# Tuning a nanobody against a YafQ family toxin

The target was a type II toxin-antitoxin system YafQ family toxin from Gammaproteobacteria.

Target sequence: MRRSCSRTSAYDVPAGRTHRFKKDVALARRRGKDLSKLRHILERLIAEEPLSDRHRDHPLIGDDVGRSECRVEPDWLLLYKLEGEDIIFERTGPHADLFR

Starting nanobody, numbered sequentially along the chain: QVQLQESGGGLVQAGGSLRLSCAASGGTSSLGVMGWFRQAPGKEREFVAASSRSGRNTYYADSVRGRFTISRDNAKNTVYLEMNSLKPEDTAVYYCAAGTGLTRQALFESNVRFWGQGTQVTVSS

Co-folded model of the target and the binder:
């Protein structure tokens, strides 16, 4: 599978966003979510800076791929995984959308 | 499958120093935060230190802050624990731990994805 070479708009750190993630963000915008909250979390993850405990960064249970989940809001989740030096943002949205 | 192999444990007199190493192998591309836990006889396993994936952020238990230093060499997929001013209370089996996430929370004990076999550190008085 060919790795995407796209750059994030805010940072010069190797981070990828899946096609599904981009669609998820567009949906969150249409639903009136405050995307600055998501951007803040992405920035801290890319910089490897701490998240407060309320964001509950943790591995997904039963997932062989090594994905992690953290919370932008109680029912607004972010899924990511690590792949070498890259961070891959895979999905974002309410639990019902991500786990159906 | 990721494997973690500790080395550098042993017997040392109080006030002495030891350096532990933990080499990771087998599918290491998914590894994030790495660090150390320890377990003394009859006690629960406790967090000691952690290093973020880049090494830019480090975390320490209060009992070791100022005496222990964690570092890592990602070219070698190895994390180190330099232990100085050792005390008899530091006697324990030291376990390397690794998670697949980016934050310190990825190394909360319940979130640890990979454990080493442990290496004994004994500090004589």
């Amino acid at each position: 599978m060919r790795r995407s070479c796209s750059r994030t708009s805010a940072y010069d750190v190797p981070a990828g966003r899946t096609h599904r993630f981009k669609k998820d963000v567009a949906l969150a915008r249409r639903r009136g979510k405050d995307l600055s909250k998501l951007r803040h979390i992405l920035e801290r993850l890319i910089a490897e800076e701490p998240l407060s405990d309320r964001h509950r960064d943790h591995p997904l249970i039963g997932d062989d791929v090594g994905r992690s989940e953290c919370r932008v809001e109680p029912d607004w989740l972010l899924l990511y995984k690590l792949e070498g030096e890259d961070i891959i943002f895979e999905r974002t949205g309410p639990h019902a959308d991500l786990f159906r | 499958q990721v494997q973690l192999q500790e080395s550098g444990g042993g017997l040392v007199q109080a006030g002495g120093s030891l350096r532990l190493s933990c080499a990771a192998s087998g599918g290491t591309s998914s590894l994030g935060v790495m660090g150390w836990f320890r377990q003394a006889p009859g006690k629960e396993r406790e967090f000691v230190a952690a290093s973020s994936r880049s090494g830019r952020n480090t975390y320490y238990a209060d009992s070791v802050r100022g005496r222990f230093t964690i570092s890592r060499d990602n070219a070698k997929n190895t994390v180190y624990l330099e232990m100085n001013s050792l005390k008899p209370e530091d006697t324990a089996v030291y376990y390397c731990a690794a998670g697949t996430g980016l934050t310190r929370q990825a190394l909360f004990e319940s979130n640890v994805r990979f454990w080493g076999q442990g290496t004994q550190v004994t500090v004589s008085s």

Every structure and binding effect described here was predicted by computer, and none was measured.

## CDR2 near the target's Glu48 and Pro50

With arginine in place of the binder's Gly55, the first variant was predicted to bind far more loosely than its parent, the starting design. The glycine had only grazed the target's Glu48, and the variant could not be placed reliably on the toxin. Glycine permits backbone angles that other residues resist, so it may have been shaping the CDR2 loop.

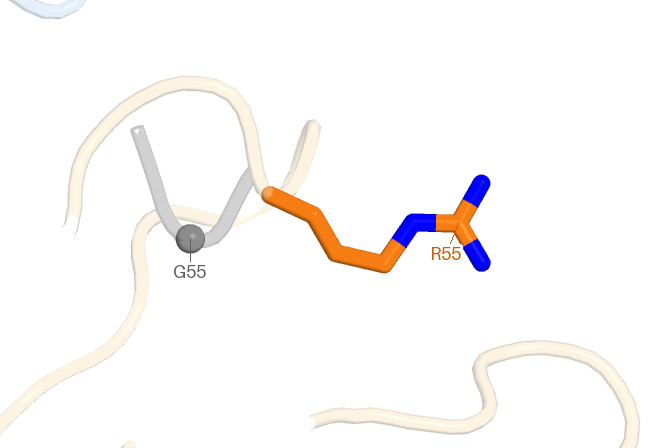
Arginine in place of Gly55, with no target residue near enough to draw; close-ups show old side chains in gray, new ones in orange and target residues in blue. Here and below, any dashes link polar atoms that lie close in one sampled model; the text counts only contacts that most of the models share.

Against the same parent, glutamine in place of Tyr59 sharply lowered predicted affinity. The tyrosine had just brushed the target's Pro50, and glutamine made no lasting contact. Over in CDR3, Asn111 lost its packing against the target's His58, and Arg113 lost its hydrogen bond to the Asp63 backbone. The ring may have supported the binder's loops indirectly.

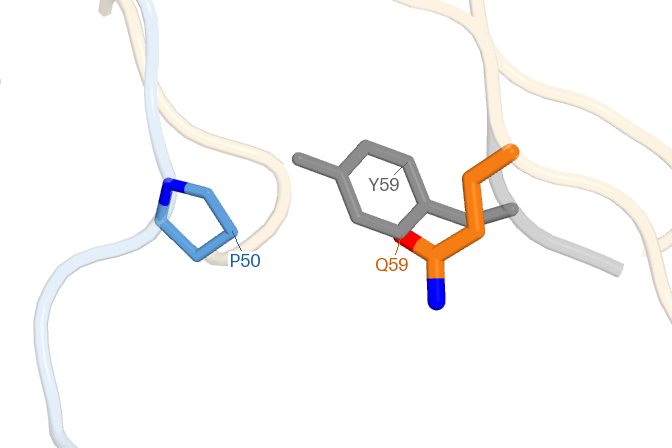
Glutamine in place of Tyr59, with the target's Pro50.

## CDR3 by the target's strands and Asp57 loop

When tryptophan went in place of Gly101 and tyrosine in place of Gln105, predicted binding fell steeply. Gly101 had sat lightly against the target's Ser68, Tyr80 and Leu82, while Gln105 had hydrogen-bonded to Asp53 and the backbone of Ser52 and Asp57. No dependable complex emerged. Either ring could have crowded the interface.

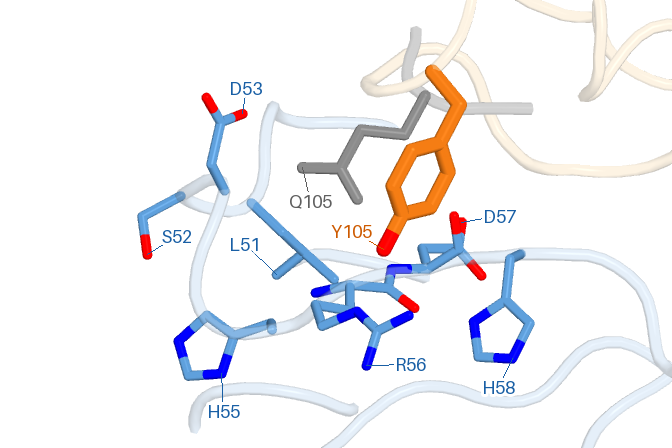
Tyrosine in place of Gln105, overlaid on the parent's pose, with target residues including Ser52, Asp53 and Asp57.

## CDR2 and CDR1 along the target's loops

With threonine in place of Ser54 and glycine in place of Arg56, the binder was expected to bind more loosely. Threonine kept serine's hydrogen bonds to the target's Glu48 and added packing, but glycine gave up arginine's bond to the Ala47 backbone. The binder's Arg53 also moved off the target's Leu82 toward Glu48. Losing an arginine beside this acidic surface was a plausible cost, though neither mutation was tested alone.

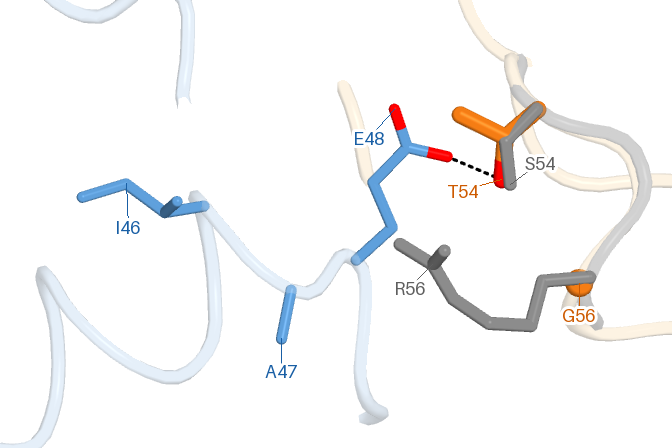
Threonine in place of Ser54 and glycine in place of Arg56, with the target's Ile46, Ala47 and Glu48.

Relative to the parent, arginine in place of Ser29 together with methionine in place of Ser30 raised predicted affinity. Arg29 preserved the backbone-to-backbone hydrogen bond with the target's Gly84 and added packing against Glu83 and Gly84. Met30 reached the target's Val65, where serine had only skimmed Leu82. The longer side chains seemed to widen CDR1's footprint, and the pair was carried into the new parent.

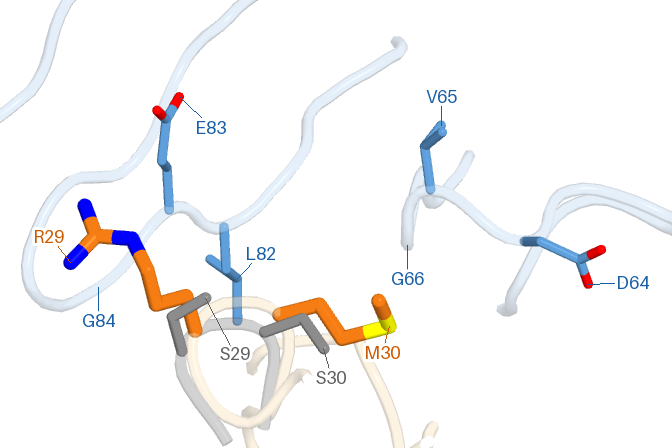
Arginine in place of Ser29 and methionine in place of Ser30, with target residues including Val65, Glu83 and Gly84.

## CDR3 from the target's Asp57 to its helix

Putting alanine in place of Thr103 and arginine in place of Gln105 sent predicted binding far down. Thr103 had rested against the target's Leu51 and hydrogen-bonded to Asp57, next to Gln105's bonds to the same stretch. The variant's position on the toxin became uncertain. Alanine has no hydroxyl, and arginine may have been too long to copy glutamine's geometry.

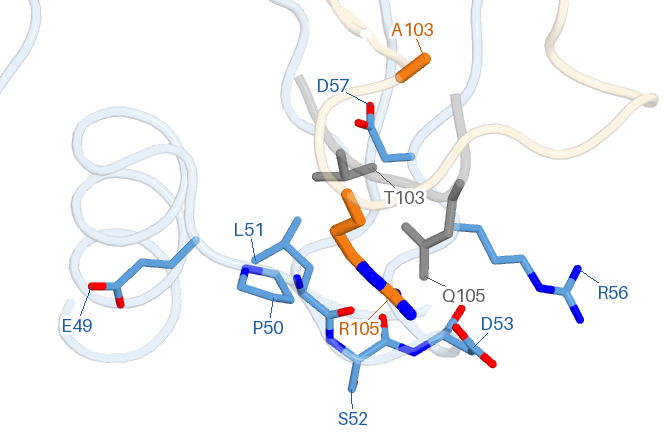
Alanine in place of Thr103 and arginine in place of Gln105, overlaid on the parent's pose, with target residues including Leu51, Asp53 and Asp57.

With arginine in place of Leu102, the binder was predicted to bind tighter. Leucine had nestled among the target's Leu45, Glu48, Tyr80, Leu82 and Ile87. Arginine kept all that packing except Leu82, held the backbone bond to Tyr80, and added hydrogen bonds to the backbone of Leu45 and Ile46. Its long stem apparently stood in for leucine while its tip reached carbonyls near the helix end.

Elsewhere, the binder's Arg29 gained a salt bridge to Glu83, while its Arg53 lost one to Glu48, along with bonds to the Glu85 and Asp86 backbone. This variant became the parent.

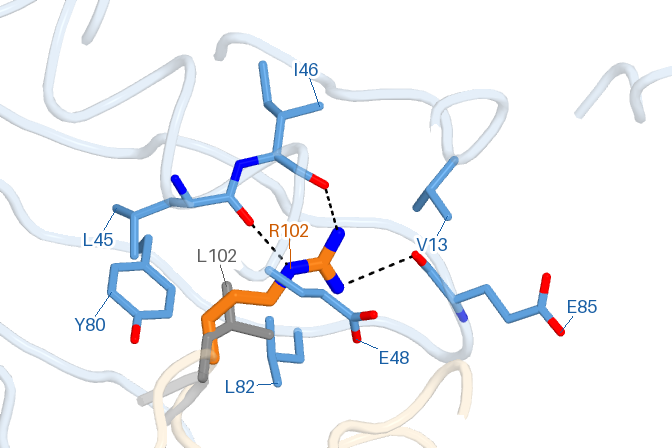
Arginine in place of Leu102, with target residues including Leu45, Ile46, Glu48 and Tyr80.

## CDR2 against the target's Glu48

Compared with that parent, lysine in place of Arg53 greatly reduced predicted affinity. The arginine had lain against the target's Gly84 while its backbone bonded to Glu48, and lysine yielded no trustworthy binding mode. Both are positive, so arginine's flat, hydrogen-bonding head probably mattered beyond its charge.

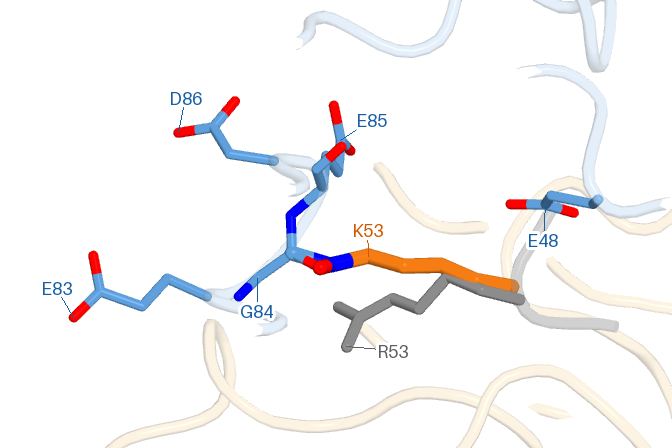
Lysine in place of Arg53, with the target's Glu48 and the stretch from Glu83 to Asp86.

When leucine went in place of the binder's Ser52, predicted binding dropped heavily. Serine had fitted against the target's Glu48 and hydrogen-bonded to it, whereas the variant found no clear seat. Leucine probably failed to suit the site because it brought greasy bulk, and no hydroxyl, to a carboxylate.

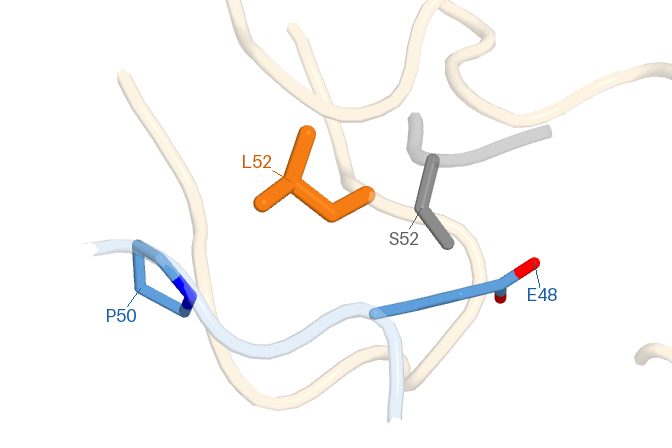
Leucine in place of Ser52, with the target's Glu48 and Pro50.

## CDR3 around the target's Tyr80

With isoleucine in place of Arg102, the binder was predicted to bind more loosely. Isoleucine still touched the target's Leu45, Glu48 and Tyr80 and traded Ile87 for Leu82, but it lost the hydrogen bonds to the Leu45 and Ile46 backbone. The binder's Arg53 recovered its Glu48 salt bridge, evidently without compensating. As with leucine, hydrophobic packing seemed to meet only part of this site's needs.

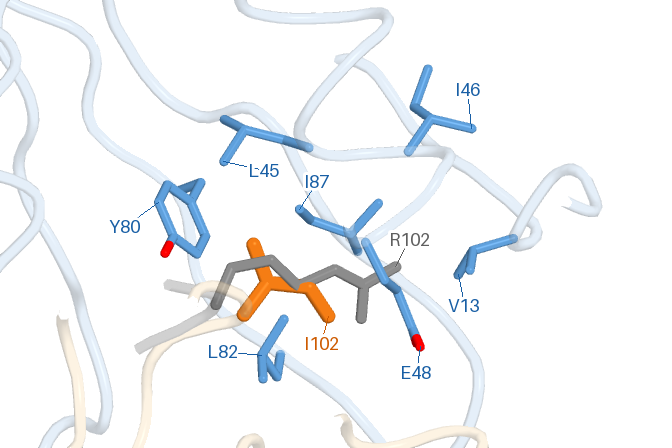
Isoleucine in place of Arg102, with target residues including Leu45, Ile46, Tyr80 and Leu82.

Taking the parent as baseline, histidine in place of Ala106 increased predicted affinity. Alanine had made no consistent contact. Histidine hydrogen-bonded to the target's Asp57 and Tyr80 and settled against Asp57, His58 and Pro59, so its compact polar ring appeared to fill unused space. The binder's Arg102 regained contact with Leu82 and let go of the Ile46 backbone. His106 was kept in the next parent.

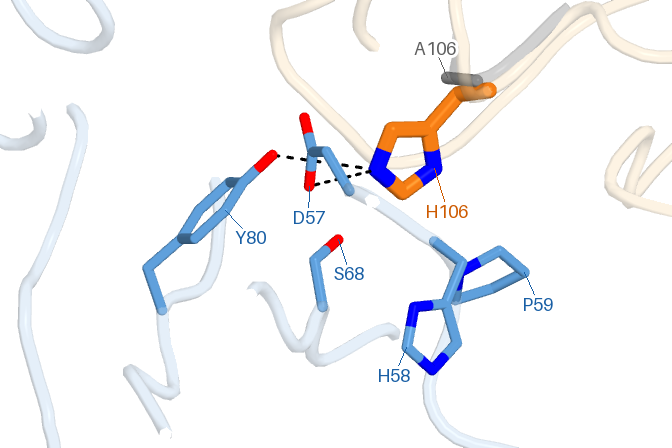
Histidine in place of Ala106, with target residues including Asp57, His58, Pro59 and Tyr80.

## Around the rim of the interface

Introducing phenylalanine in place of Arg56 and lysine in place of Gln105 cut predicted binding severely. In this parent, Arg56 formed a salt bridge with the target's Glu48, and Gln105 bonded to the backbone of Leu51, Ser52 and Asp57. The variant had no well-defined placement. Phenylalanine cannot pair with a charge, and lysine cannot accept hydrogen bonds as an amide does, so either could have been responsible.

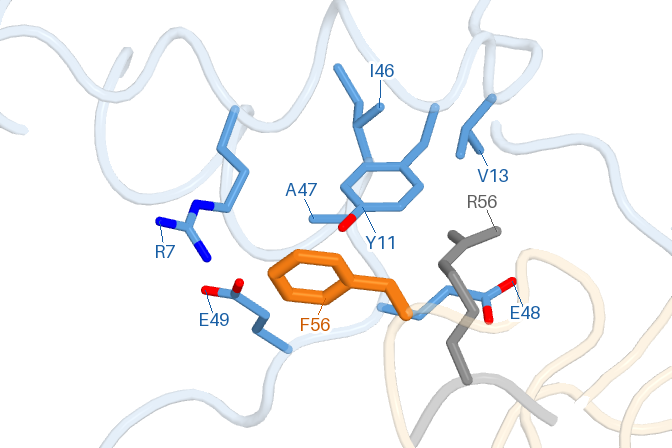
Phenylalanine in place of Arg56, with target residues including Ala47, Glu48 and Glu49.

With lysine in place of Arg113, the binder was expected to bind about as before. Arginine had leaned on the target's Pro59, while lysine instead hydrogen-bonded to the Asp63 backbone. One modest contact seemed to replace another, and the parent kept its arginine.

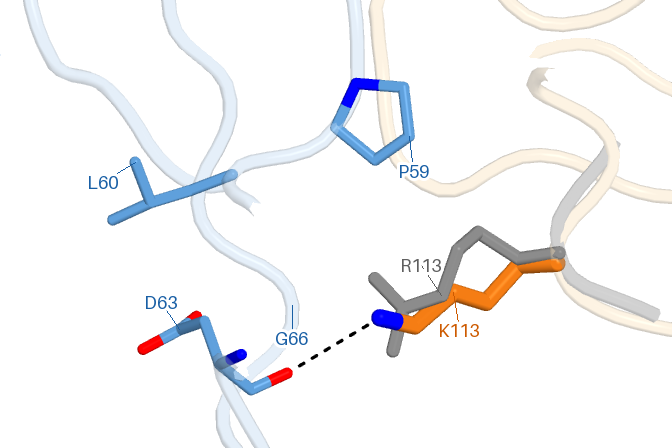
Lysine in place of Arg113, with target residues including Pro59 and Asp63.

## CDR3 over the target's strands

Set against the parent, phenylalanine in place of Gly101 lowered predicted affinity dramatically. The glycine had been in faint contact with the target's Ser68, Tyr80 and Leu82, and the ring left the complex poorly determined. This mutation came alone and echoed the earlier tryptophan variant, suggesting too little room for an aromatic group or a need for glycine's flexibility.

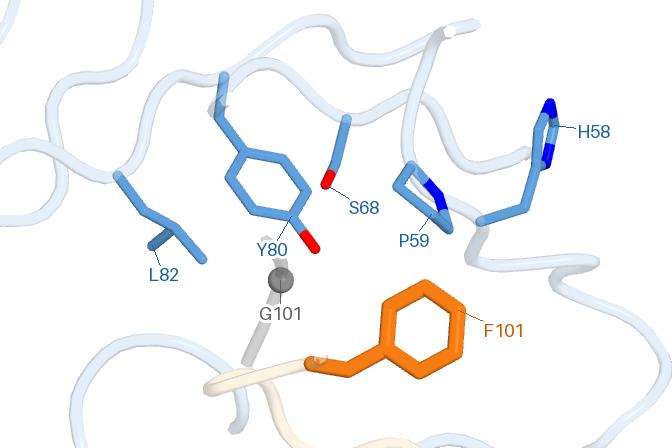
Phenylalanine in place of Gly101, with target residues including Ser68, Tyr80 and Leu82.

When serine went in place of Arg102, predicted binding plunged. By now the arginine had a salt bridge to the target's Glu48, on top of its hydrophobic packing and its bond to the Leu45 backbone. Serine gave no credible complex. It was presumably too short to supply even the packing that leucine and isoleucine had offered.

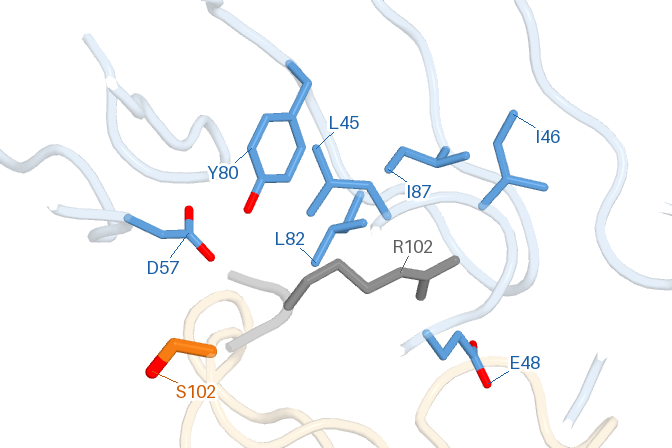
Serine in place of Arg102, with target residues including Leu45, Glu48, Tyr80 and Ile87.

## Polar contacts across the binder's loops

With asparagine in place of Arg29 and isoleucine in place of Thr103, the binder was predicted to bind much more loosely. Arg29 had formed a salt bridge with the target's Glu83, and Thr103 a hydrogen bond with Asp57. The variant could not be positioned with any certainty. The mutations removed a charge and a hydroxyl that faced these acids, and their separate costs remained unknown.

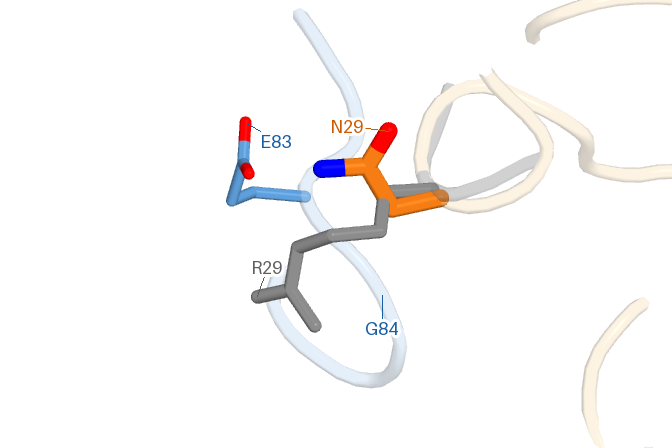
Asparagine in place of Arg29, overlaid on the parent's pose, with the target's Glu83 and Gly84.

Relative to the parent, arginine in place of Gln105 plus valine in place of Arg113 strongly reduced predicted affinity. Arg105 kept a bond to the target's Asp57 backbone but lost glutamine's bonds to Leu51 and Ser52, and Val113 no longer held Pro59. The binder shifted, and its Arg53 lost a salt bridge to the target's Glu85. Every variant replacing Gln105 had fared badly, though always with a second mutation present.

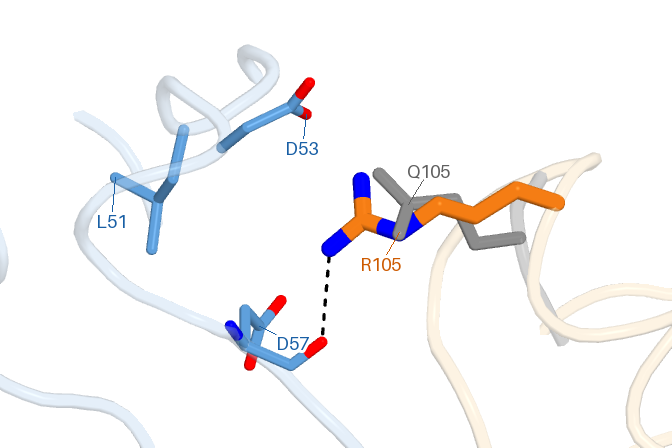
Arginine in place of Gln105, with the parent overlaid on the new pose beside the target's Leu51, Asp53 and Asp57.

Placing valine instead of Asn57 and asparagine instead of Tyr59 drove predicted binding far down. The binder's Asn57 had hydrogen-bonded to the target's Glu48 backbone, while Tyr59 had only glanced off Glu48 and Pro50. No convincing arrangement resulted. Valine's side chain cannot make that bond, but the earlier glutamine variant suggested that losing the tyrosine could be costly in itself.

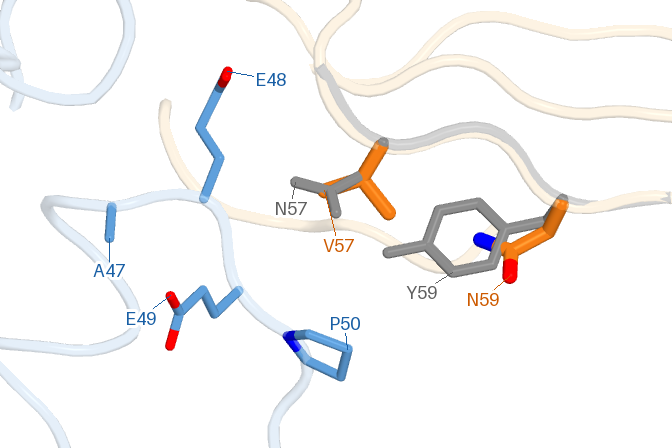
Valine in place of Asn57 and asparagine in place of Tyr59, overlaid on the parent's pose, with the target's Ala47 through Pro50.

## What the target wants from a binder

The best design combined Arg29, Met30, Arg102 and His106. It was predicted to bind far better than the starting nanobody, with a confidently modelled interface.

Final sequence: QVQLQESGGGLVQAGGSLRLSCAASGGTRMLGVMGWFRQAPGKEREFVAASSRSGRNTYYADSVRGRFTISRDNAKNTVYLEMNSLKPEDTAVYYCAAGTGRTRQHLFESNVRFWGQGTQVTVSS

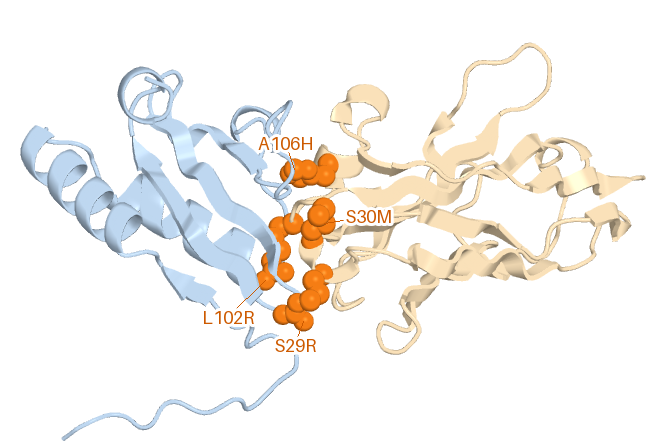
The final complex, with the target in pale blue, the binder in pale orange and the side chains that differ from the start as orange spheres.

The predictions favored a binder that surrounded the target's Glu48 with hydrogen bonds and positive charge. CDR2 supplied small hydroxyls at Ser52 and Ser54, an amide at Asn57, and arginines at 53 and 56, with Arg53 also reaching the target's Glu85. In CDR1, Arg29 met the target's Glu83. It was only ever added alongside Met30, which had no firm contact in the final model.

In CDR3, position 102 did best with a long side chain that both packed among the target's Leu45, Tyr80, Leu82 and Ile87 and ended in a positive, hydrogen-bonding tip. The target's Asp57 was served by Thr103's hydroxyl, Gln105's amide and His106's polar ring. Position 113 accepted arginine or lysine.

The predictions argued against bulk at the binder's Gly55, Ser52 and Gly101, lysine at 53, and a small side chain at 102. They also favored keeping Tyr59 despite its scant contact, and, on the weaker evidence of paired mutations, leaving Arg56, Asn57, Thr103 and Gln105 alone.